# Reading the heavy and light chain mutations of an antibody against dihydroneopterin aldolase

The target is dihydroneopterin aldolase from Colibacter massiliensis.

Target sequence: MDEILITGLTFQGYHGCLPEERKAPQPFIIDLALRLDLSAAAATDDLTNTVDYDKVCLITAAVVEGIPRNLIETVASSVCDALLREFAPLASVAVTLHKPQAPVRRNFSDIAVHMERVRHE

Starting antibody, heavy and light variable domains: VH: EVQLLESGGGLEQPGGSLRLSCVVSGFTISDYIMNWVRQAPGKGLEWVAIIMRSSGLSYHADSVKGRFTISRDDSKNTLFLQMNNLRAEDTAVYYCTTQDFGWEGWAFEFWGQGTLVTVSS VL: DIVMTQSPLSLPVSPGEPASISCRSTQSLDDGGDIFLDWYLQKPGQSPQLLIYLASNRYSGVPDRFSGSGSGTYFTLKISRVEAEDFGVYYCVQSLYLPATFGQGTKLEIK

Computed backbone of the complex, before any changes:
């Protein structure tokens, strides 16, 4: 199955369990893999057979810039659910959500969650 | 006290251009999701465009996509709608309005007085 | 886009009488325990004003004669006793799906 990849979407948000995380924003970086059949879109050069990339980014922004969550797993899941809700042609959505400034005592370059949701009938 | 003051409407010919402004006071424009909503004479309300608060991502109704552009100038606390290639069906009162997406209700809380755009030969 | 359908489109009523307006959506507006349906009143010559948010919550300053109810795809706005300032056009609006979409409006008018 074909994929649309959108990488490096950067937003400011308040997600986390610490009080300081709720008072000051930090960056969250989103990578998306949208699975759908692109053969009809490629054959017809017709936008109705694919998804609107601008709308995908807007919906993702609405979730990540929205209600603060304790867990980035919850944010990633919410992005998947919102995209599946908004775009009927999607068979699945995979999200990688990066929290590079996570308040962890150890040295690291990044902490991320990867989550996939498959459409169910 | 919250105020939204639209300006820049007027009479224009098909194919012409206008730029609408909405000057905001009583809050910082970048703390809200800003929208343009229009109302043709004797008709209902129609959403036109949205701009997100931190990312600045924007999205336009299909009826205006490619012709209208929402933007803002945070230093002037002002929202804009650049309207190009005007058509008769763009004749409407244009309102700027706010959402606080992801918090208590996603309703359009504050509305300006509207500015009339008339497109006729 | 989500289609919002209001009924009736015109509602003549005498002051002091109750009024009821319905709104139907093509998709459920329930999400995470909230119901993303709002009601607005547009008085003659004025911009819209928010009355009810999240289906049933009165906005600040809205009299308690206004009440909203419903969930899923069917919603109702009720006015227990219509007053002179209540006449105008009422809109339901969904705010769950992008873009937000408006019902056609219900004109509440003097009988």

Every structure and every effect on binding below is computed, read from how a structure prediction model scores the interface; nothing here has been measured. Residues are numbered sequentially along each chain shown.

## Heavy R53→H / Y59→R / W103→Y

In silico, the heavy R53→H / Y59→R / W103→Y variant's affinity declines relative to the incumbent, which here is the starting design. In that design, R53 and Y59 sit in CDR-H2 and W103 in CDR-H3. R53 hydrogen-bonds to the backbone of the target's E65, Y59 hydrogen-bonds to D52 while packing on D54, K55 and L58, and W103 packs on P68. The model can't place the variant with confidence, so its new contacts are unknown. Three contact residues change at once, and this trial can't say which one matters. The incumbent stays.

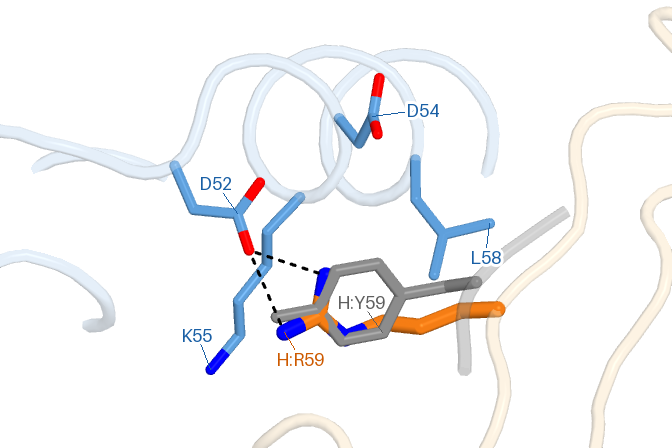
Close-up of heavy Y59→R near the target's D52, D54, K55 and L58, with the old side chain in gray, the new one in orange and the target's residues in blue. Each close-up shows one of several predicted models, with close polar atoms joined by dashes; only those that persist from model to model count as bonds in the text.

## Heavy R53→K / S55→R / L57→K

If heavy R53→K / S55→R / L57→K is tested, it should come out far behind the incumbent. All three positions are in CDR-H2. S55 packs on the target's F11 and hydrogen-bonds to E65 through both its backbone and its side chain; L57 packs on C57. Again there is no trustworthy pose for the variant. A likely factor is that lysine puts a charge where leucine made a greasy contact, but the mutations aren't separated. The incumbent is unchanged.

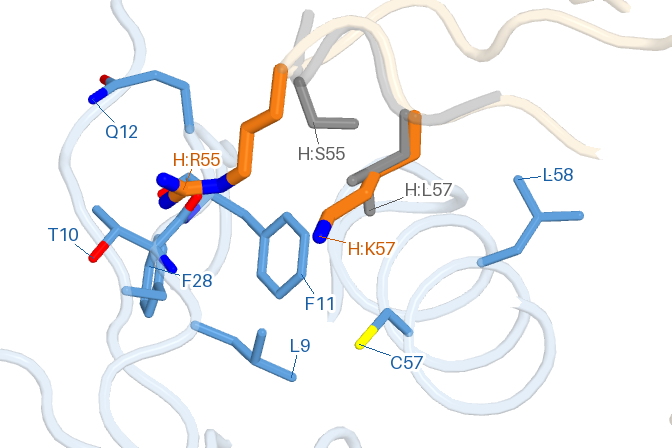
Close-up of heavy S55→R and L57→K laid onto the earlier design's pose, with the target's F11, C57 and L58 among the residues drawn.

## Heavy S54→I / light L96→H

Heavy S54→I / light L96→H in the binder: likely a much poorer binder than the incumbent. Heavy S54, in CDR-H2, hydrogen-bonds to the target's E65. Light L96, in CDR-L3, packs on R85. The model offers no reliable placement of the new side chains. Isoleucine's side chain can't hydrogen-bond, so losing the link to E65 probably contributes, though histidine's share is unknown. The pair is dropped.

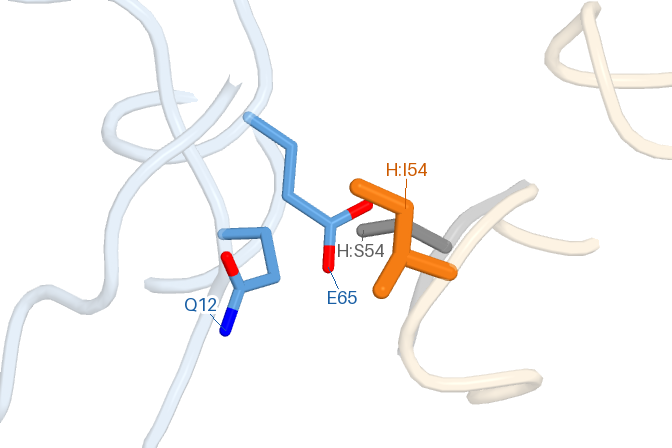
Close-up of heavy S54→I beside the target's Q12 and E65.

## Heavy I50→Y / W103→I

In silico, the heavy I50→Y / W103→I variant's affinity declines sharply relative to the incumbent. I50 is a CDR-H2 residue packed on the target's L58, and W103 is a CDR-H3 residue packed on P68. The variant's pose is too uncertain to read. One plausible reason is size: tyrosine is bulkier than isoleucine, and isoleucine is smaller than tryptophan, so both packing contacts are disturbed. Which swap costs more stays open, and the incumbent holds.

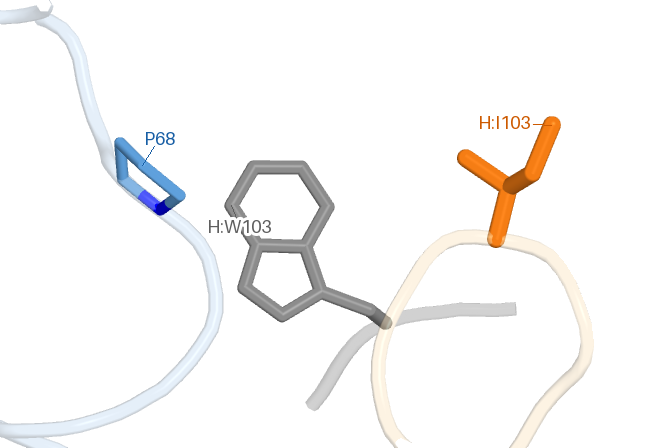
Close-up of heavy W103→I laid onto the earlier design's pose, with the target's P68.

## Heavy L57→F / Y59→N / light Y97→R

If heavy L57→F / Y59→N / light Y97→R is tested, it should come out behind the incumbent. Heavy L57 packs on the target's C57, and heavy Y59 has its D52 hydrogen bond and its packing on D54, K55 and L58. Light Y97, in CDR-L3, packs on R85 and E86. The model gives no dependable pose for the replacements. Asparagine is polar but lacks tyrosine's ring, and arginine at light 97 brings a positive charge up to R85; either may hurt. Nothing is carried forward.

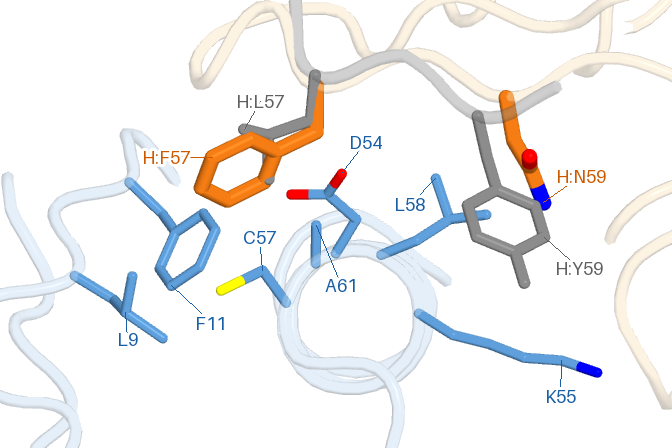
Close-up of heavy L57→F and Y59→N, with the target's D54, K55, C57 and L58 among the residues drawn.

## Heavy Y59→R

Heavy Y59→R in the binder: likely a poorer binder than the incumbent. This is a single mutation, so the predicted loss belongs to it alone. Y59 combines a hydrogen bond to the target's D52 with packing on D54, K55 and L58. The arginine can't be placed confidently, but the inference is that its positive charge, even with acidic D52 and D54 nearby, doesn't make up for the lost aromatic ring. Tyrosine stays at 59.

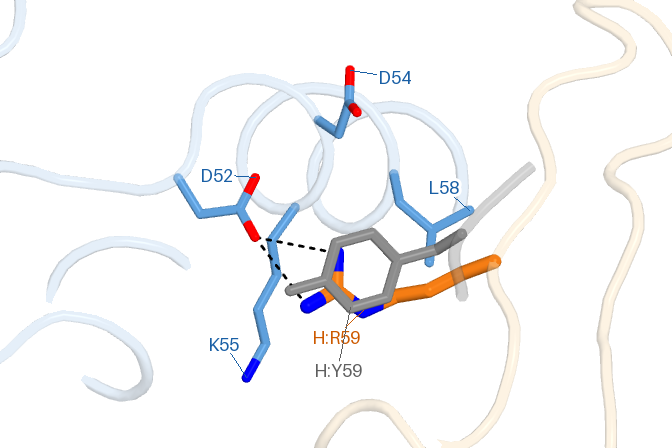
Close-up of heavy Y59→R alone, with the target's D52, D54, K55 and L58.

## Heavy M52→F / light D31→R

In silico, the heavy M52→F / light D31→R variant's affinity declines sharply relative to the incumbent. Heavy M52, in CDR-H2, packs on the target's L58, A61 and A62. Light D31, in CDR-L1, forms a salt bridge with R85. No confident pose comes back for the variant. The charge reversal is the easier part to rationalize, since arginine would face arginine, but the phenylalanine may share the blame. The incumbent stays.

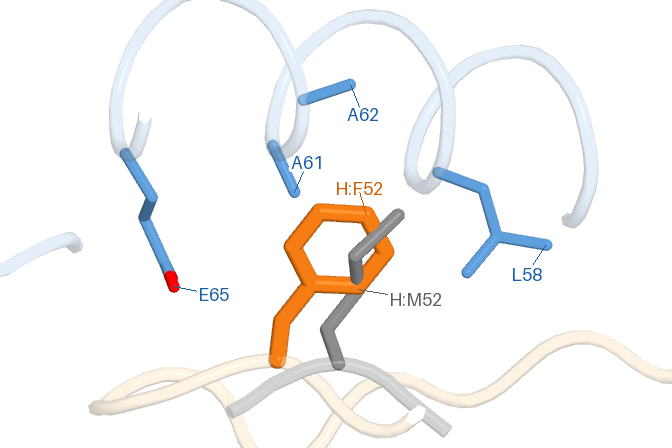
Close-up of heavy M52→F near the target's L58, A61, A62 and E65.

## Heavy S58→T / light L98→F

If heavy S58→T / light L98→F is tested, it should come out ahead of the incumbent. Heavy 58, in CDR-H2, makes only marginal contact with the target's L58 before and after. Light 98, in CDR-L3, keeps its backbone hydrogen bonds to K55 and E86, while its side-chain packing moves from L58 and I59 to K55 and L58. Phenylalanine's larger aromatic surface may suit this patch, though the two mutations are never tested apart. Both are carried forward, and this design is the new incumbent.

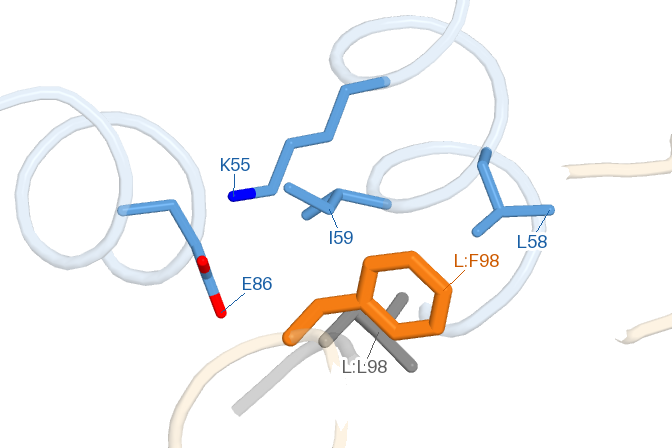
Close-up of light L98→F with the target's K55, L58, I59 and E86.

## Heavy D100→G / E104→D / light G32→Y

Heavy D100→G / E104→D / light G32→Y in the binder: likely a better binder than the incumbent. The two heavy mutations are in CDR-H3, where G100 has no steady contact and D104 only grazes the target's I67. Light 32, in CDR-L1, goes from no steady contact to many: a backbone hydrogen bond to R69, side-chain hydrogen bonds to D81 and R117, and packing on T74, S77, S78 and D81. The antibody also shifts its pose, bringing heavy F101 onto Y14. Tyrosine's mix of ring and hydroxyl plausibly drives the gain, but the trial doesn't isolate it. All three mutations are kept in the new incumbent.

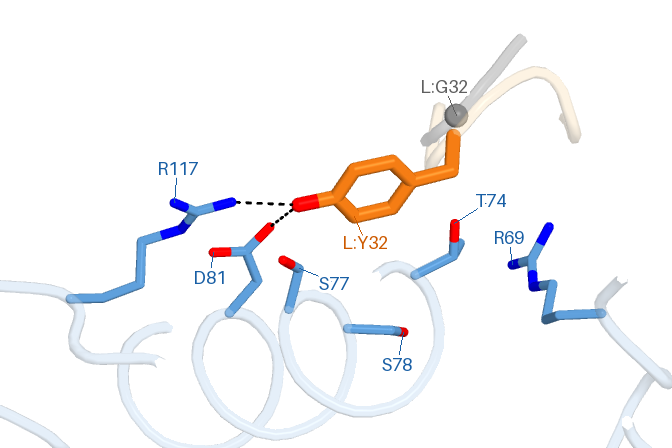
Close-up of light G32→Y, the old binder laid onto the new pose, with the target's R69, T74, S77, S78, D81 and R117.

## Light Y32→G / Y97→W

In silico, the light Y32→G / Y97→W variant's affinity declines relative to the incumbent. G32 loses all of the tyrosine's steady contacts, and neighboring light D31 loses its salt bridge with the target's R69 and its hydrogen bond to S78. W97 still packs on R85, much as Y97 does. The likelier cause is therefore the missing side chain at 32, although the tryptophan can't be cleared. The incumbent keeps both tyrosines.

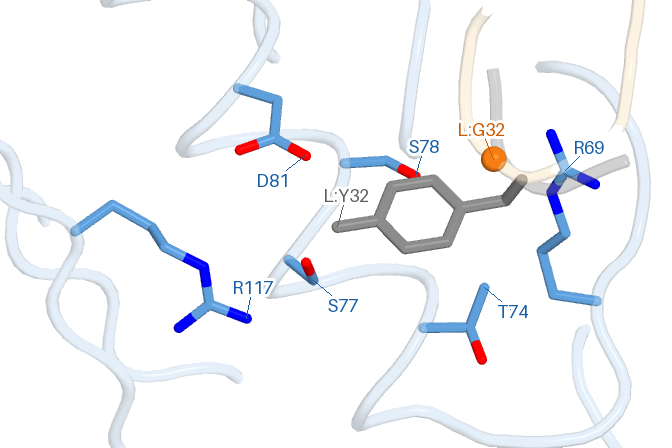
Close-up of light Y32→G with the target's R69, T74, S77, S78, D81 and R117.

## Heavy I33→R / Y59→W

If heavy I33→R / Y59→W is tested, it should come out far behind the incumbent. I33, in CDR-H1, only grazes the target's E65; R33 instead hydrogen-bonds to the backbone of A62 and packs on it. W59 still packs on D54, K55 and L58 but loses the hydrogen bond to D52. Nearby, heavy M52 gives up its packing on A61 and E65. A long arginine probably crowds this spot, so its new contacts don't pay for the disruption. With two mutations, that remains a guess, and neither is kept.

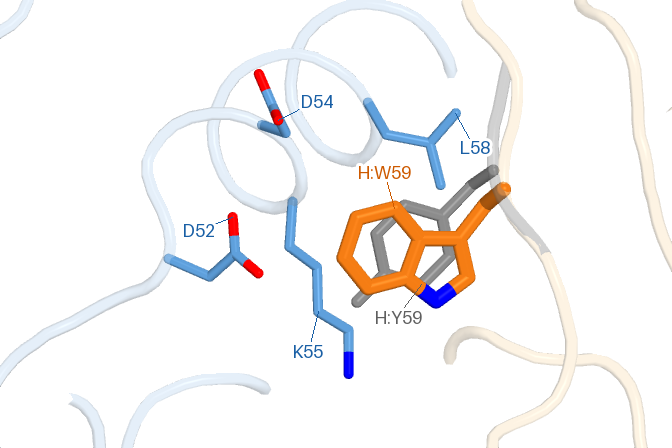
Close-up of heavy Y59→W with the target's D52, D54, K55 and L58.

## Heavy I33→T

Heavy I33→T in the binder: likely a better binder than the incumbent. The mutation is alone, so the predicted gain is its own. Yet T33 has no steady contact, and the changes elsewhere are mixed: light D34 starts packing on the target's I67, while heavy W106 and light L54 stop. The contacts don't explain the improvement. T33 joins the new incumbent.

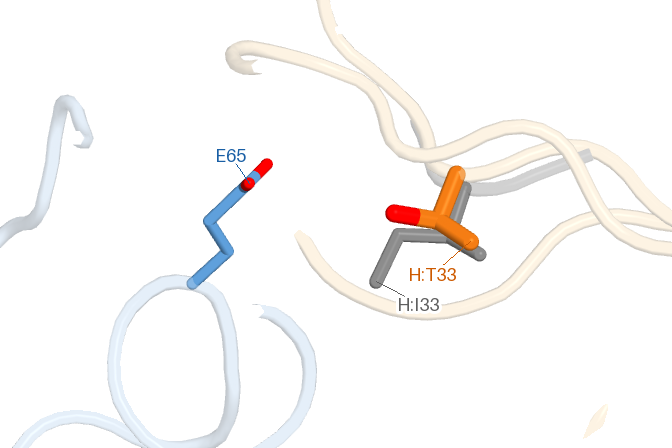
Close-up of heavy I33→T beside the target's E65.

## Heavy S55→Y / Y59→I / light F98→S

In silico, the heavy S55→Y / Y59→I / light F98→S variant's affinity declines relative to the incumbent. Y55 still packs on the target's F11 and hydrogen-bonds to the backbone of T10, but S55's hydrogen bonds to E65 are gone. I59 keeps packing on K55 and L58 without the bond to D52. S98 loses its firm packing on L58 and its backbone hydrogen bond to E86. Serine is small and polar, a poor stand-in for phenylalanine against leucine, but the three losses can't be ranked. The incumbent stays.

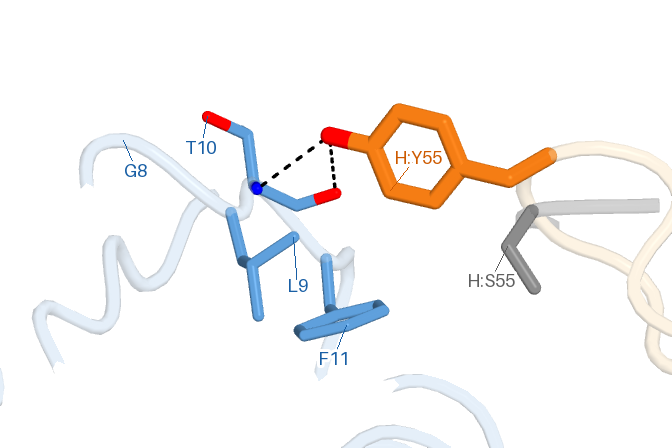
Close-up of heavy S55→Y, the old binder laid onto the new pose, with the target's T10 and F11 among the residues drawn.

## Heavy D104→E / light Y32→F

If heavy D104→E / light Y32→F is tested, it should come out behind the incumbent. E104 loses D104's slight touch on the target's I67. F32 still packs on T74, S77 and S78, but the hydrogen bonds to R69 and D81 disappear, as do light D31's backbone hydrogen bond and salt bridge to R69. Phenylalanine has the ring without the hydroxyl, which suggests that packing alone isn't enough at 32, with some doubt left by the heavy mutation. Neither is carried forward.

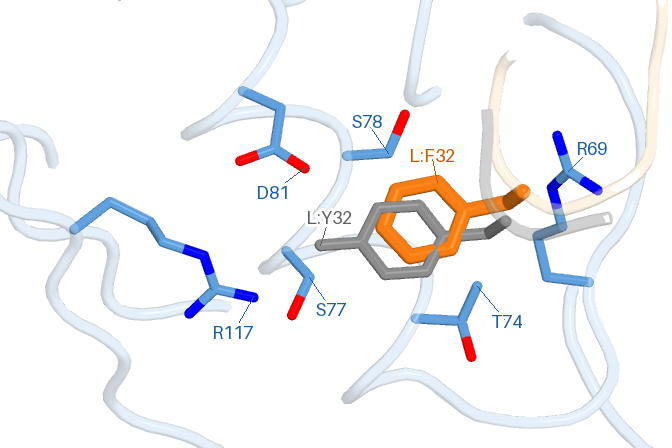
Close-up of light Y32→F with the target's R69, T74, S77, S78, D81 and R117.

## Light F36→Y

Light F36→Y in the binder: likely on par with the incumbent. Position 36, in CDR-L1, packs on the target's I67 with either residue. Around it, small contacts trade places: light L54 gains I67 while light D34 loses it. Both side chains are aromatic and similar in size, which fits the flat result. With no predicted gain, F36 stays.

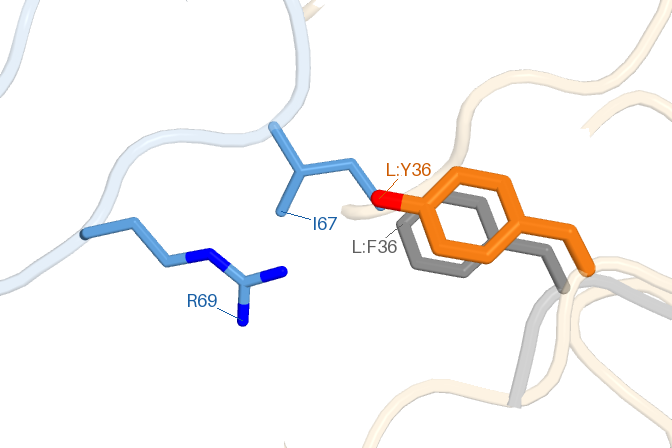
Close-up of light F36→Y with the target's I67 and R69.

## The design that comes out on top

The overall best is the incumbent set by heavy I33→T. Relative to the start it carries heavy I33→T, S58→T, D100→G and E104→D, plus light G32→Y and L98→F, and it is predicted to bind far better.

Final antibody, heavy and light variable domains: VH: EVQLLESGGGLEQPGGSLRLSCVVSGFTISDYTMNWVRQAPGKGLEWVAIIMRSSGLTYHADSVKGRFTISRDDSKNTLFLQMNNLRAEDTAVYYCTTQGFGWDGWAFEFWGQGTLVTVSS VL: DIVMTQSPLSLPVSPGEPASISCRSTQSLDDYGDIFLDWYLQKPGQSPQLLIYLASNRYSGVPDRFSGSGSGTYFTLKISRVEAEDFGVYYCVQSLYFPATFGQGTKLEIK

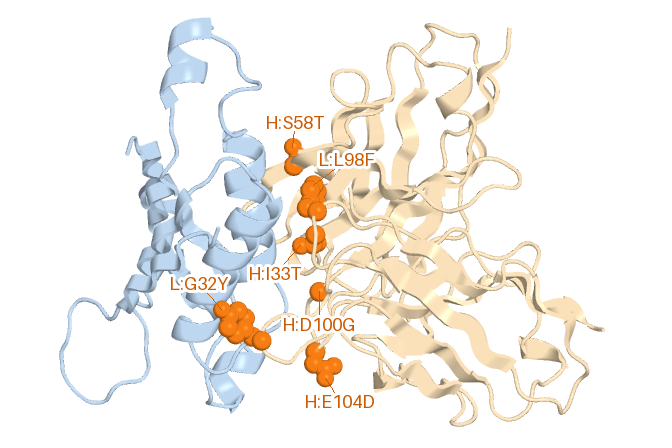
The whole final complex, target in pale blue and binder in pale orange, with the side chains that differ from the start as orange spheres.

## What this target wants from a binder

The predictions favor a CDR-H2 that is greasy where it meets the target's helix and polar around E65. Heavy I50, M52 and L57 supply hydrophobic packing on L58 and its neighbors; R53, S54 and S55 supply hydrogen bonds around E65 and Q12. Mutations at these six positions only ever fail in combination, so their individual worth is likely but unproven.

Heavy Y59 has firmer support. Arginine fails there alone, and asparagine, tryptophan and isoleucine all appear in losing combinations. Tyrosine offers both packing and the hydrogen bond to D52. At heavy 33, threonine helps by itself for reasons the contacts don't show, and arginine is best avoided.

On the light chain, the predictions favor tyrosine at 32, where glycine and phenylalanine both sit in losing pairs, and an acidic residue at 31 to face R69 and R85. An aromatic at 98 looks better than serine and probably better than leucine. Position 36 accepts phenylalanine or tyrosine equally.

The main things to avoid are positive charge near R85, charge in the greasy part of CDR-H2, and trading a side chain that both packs and hydrogen-bonds for one that does only half the job.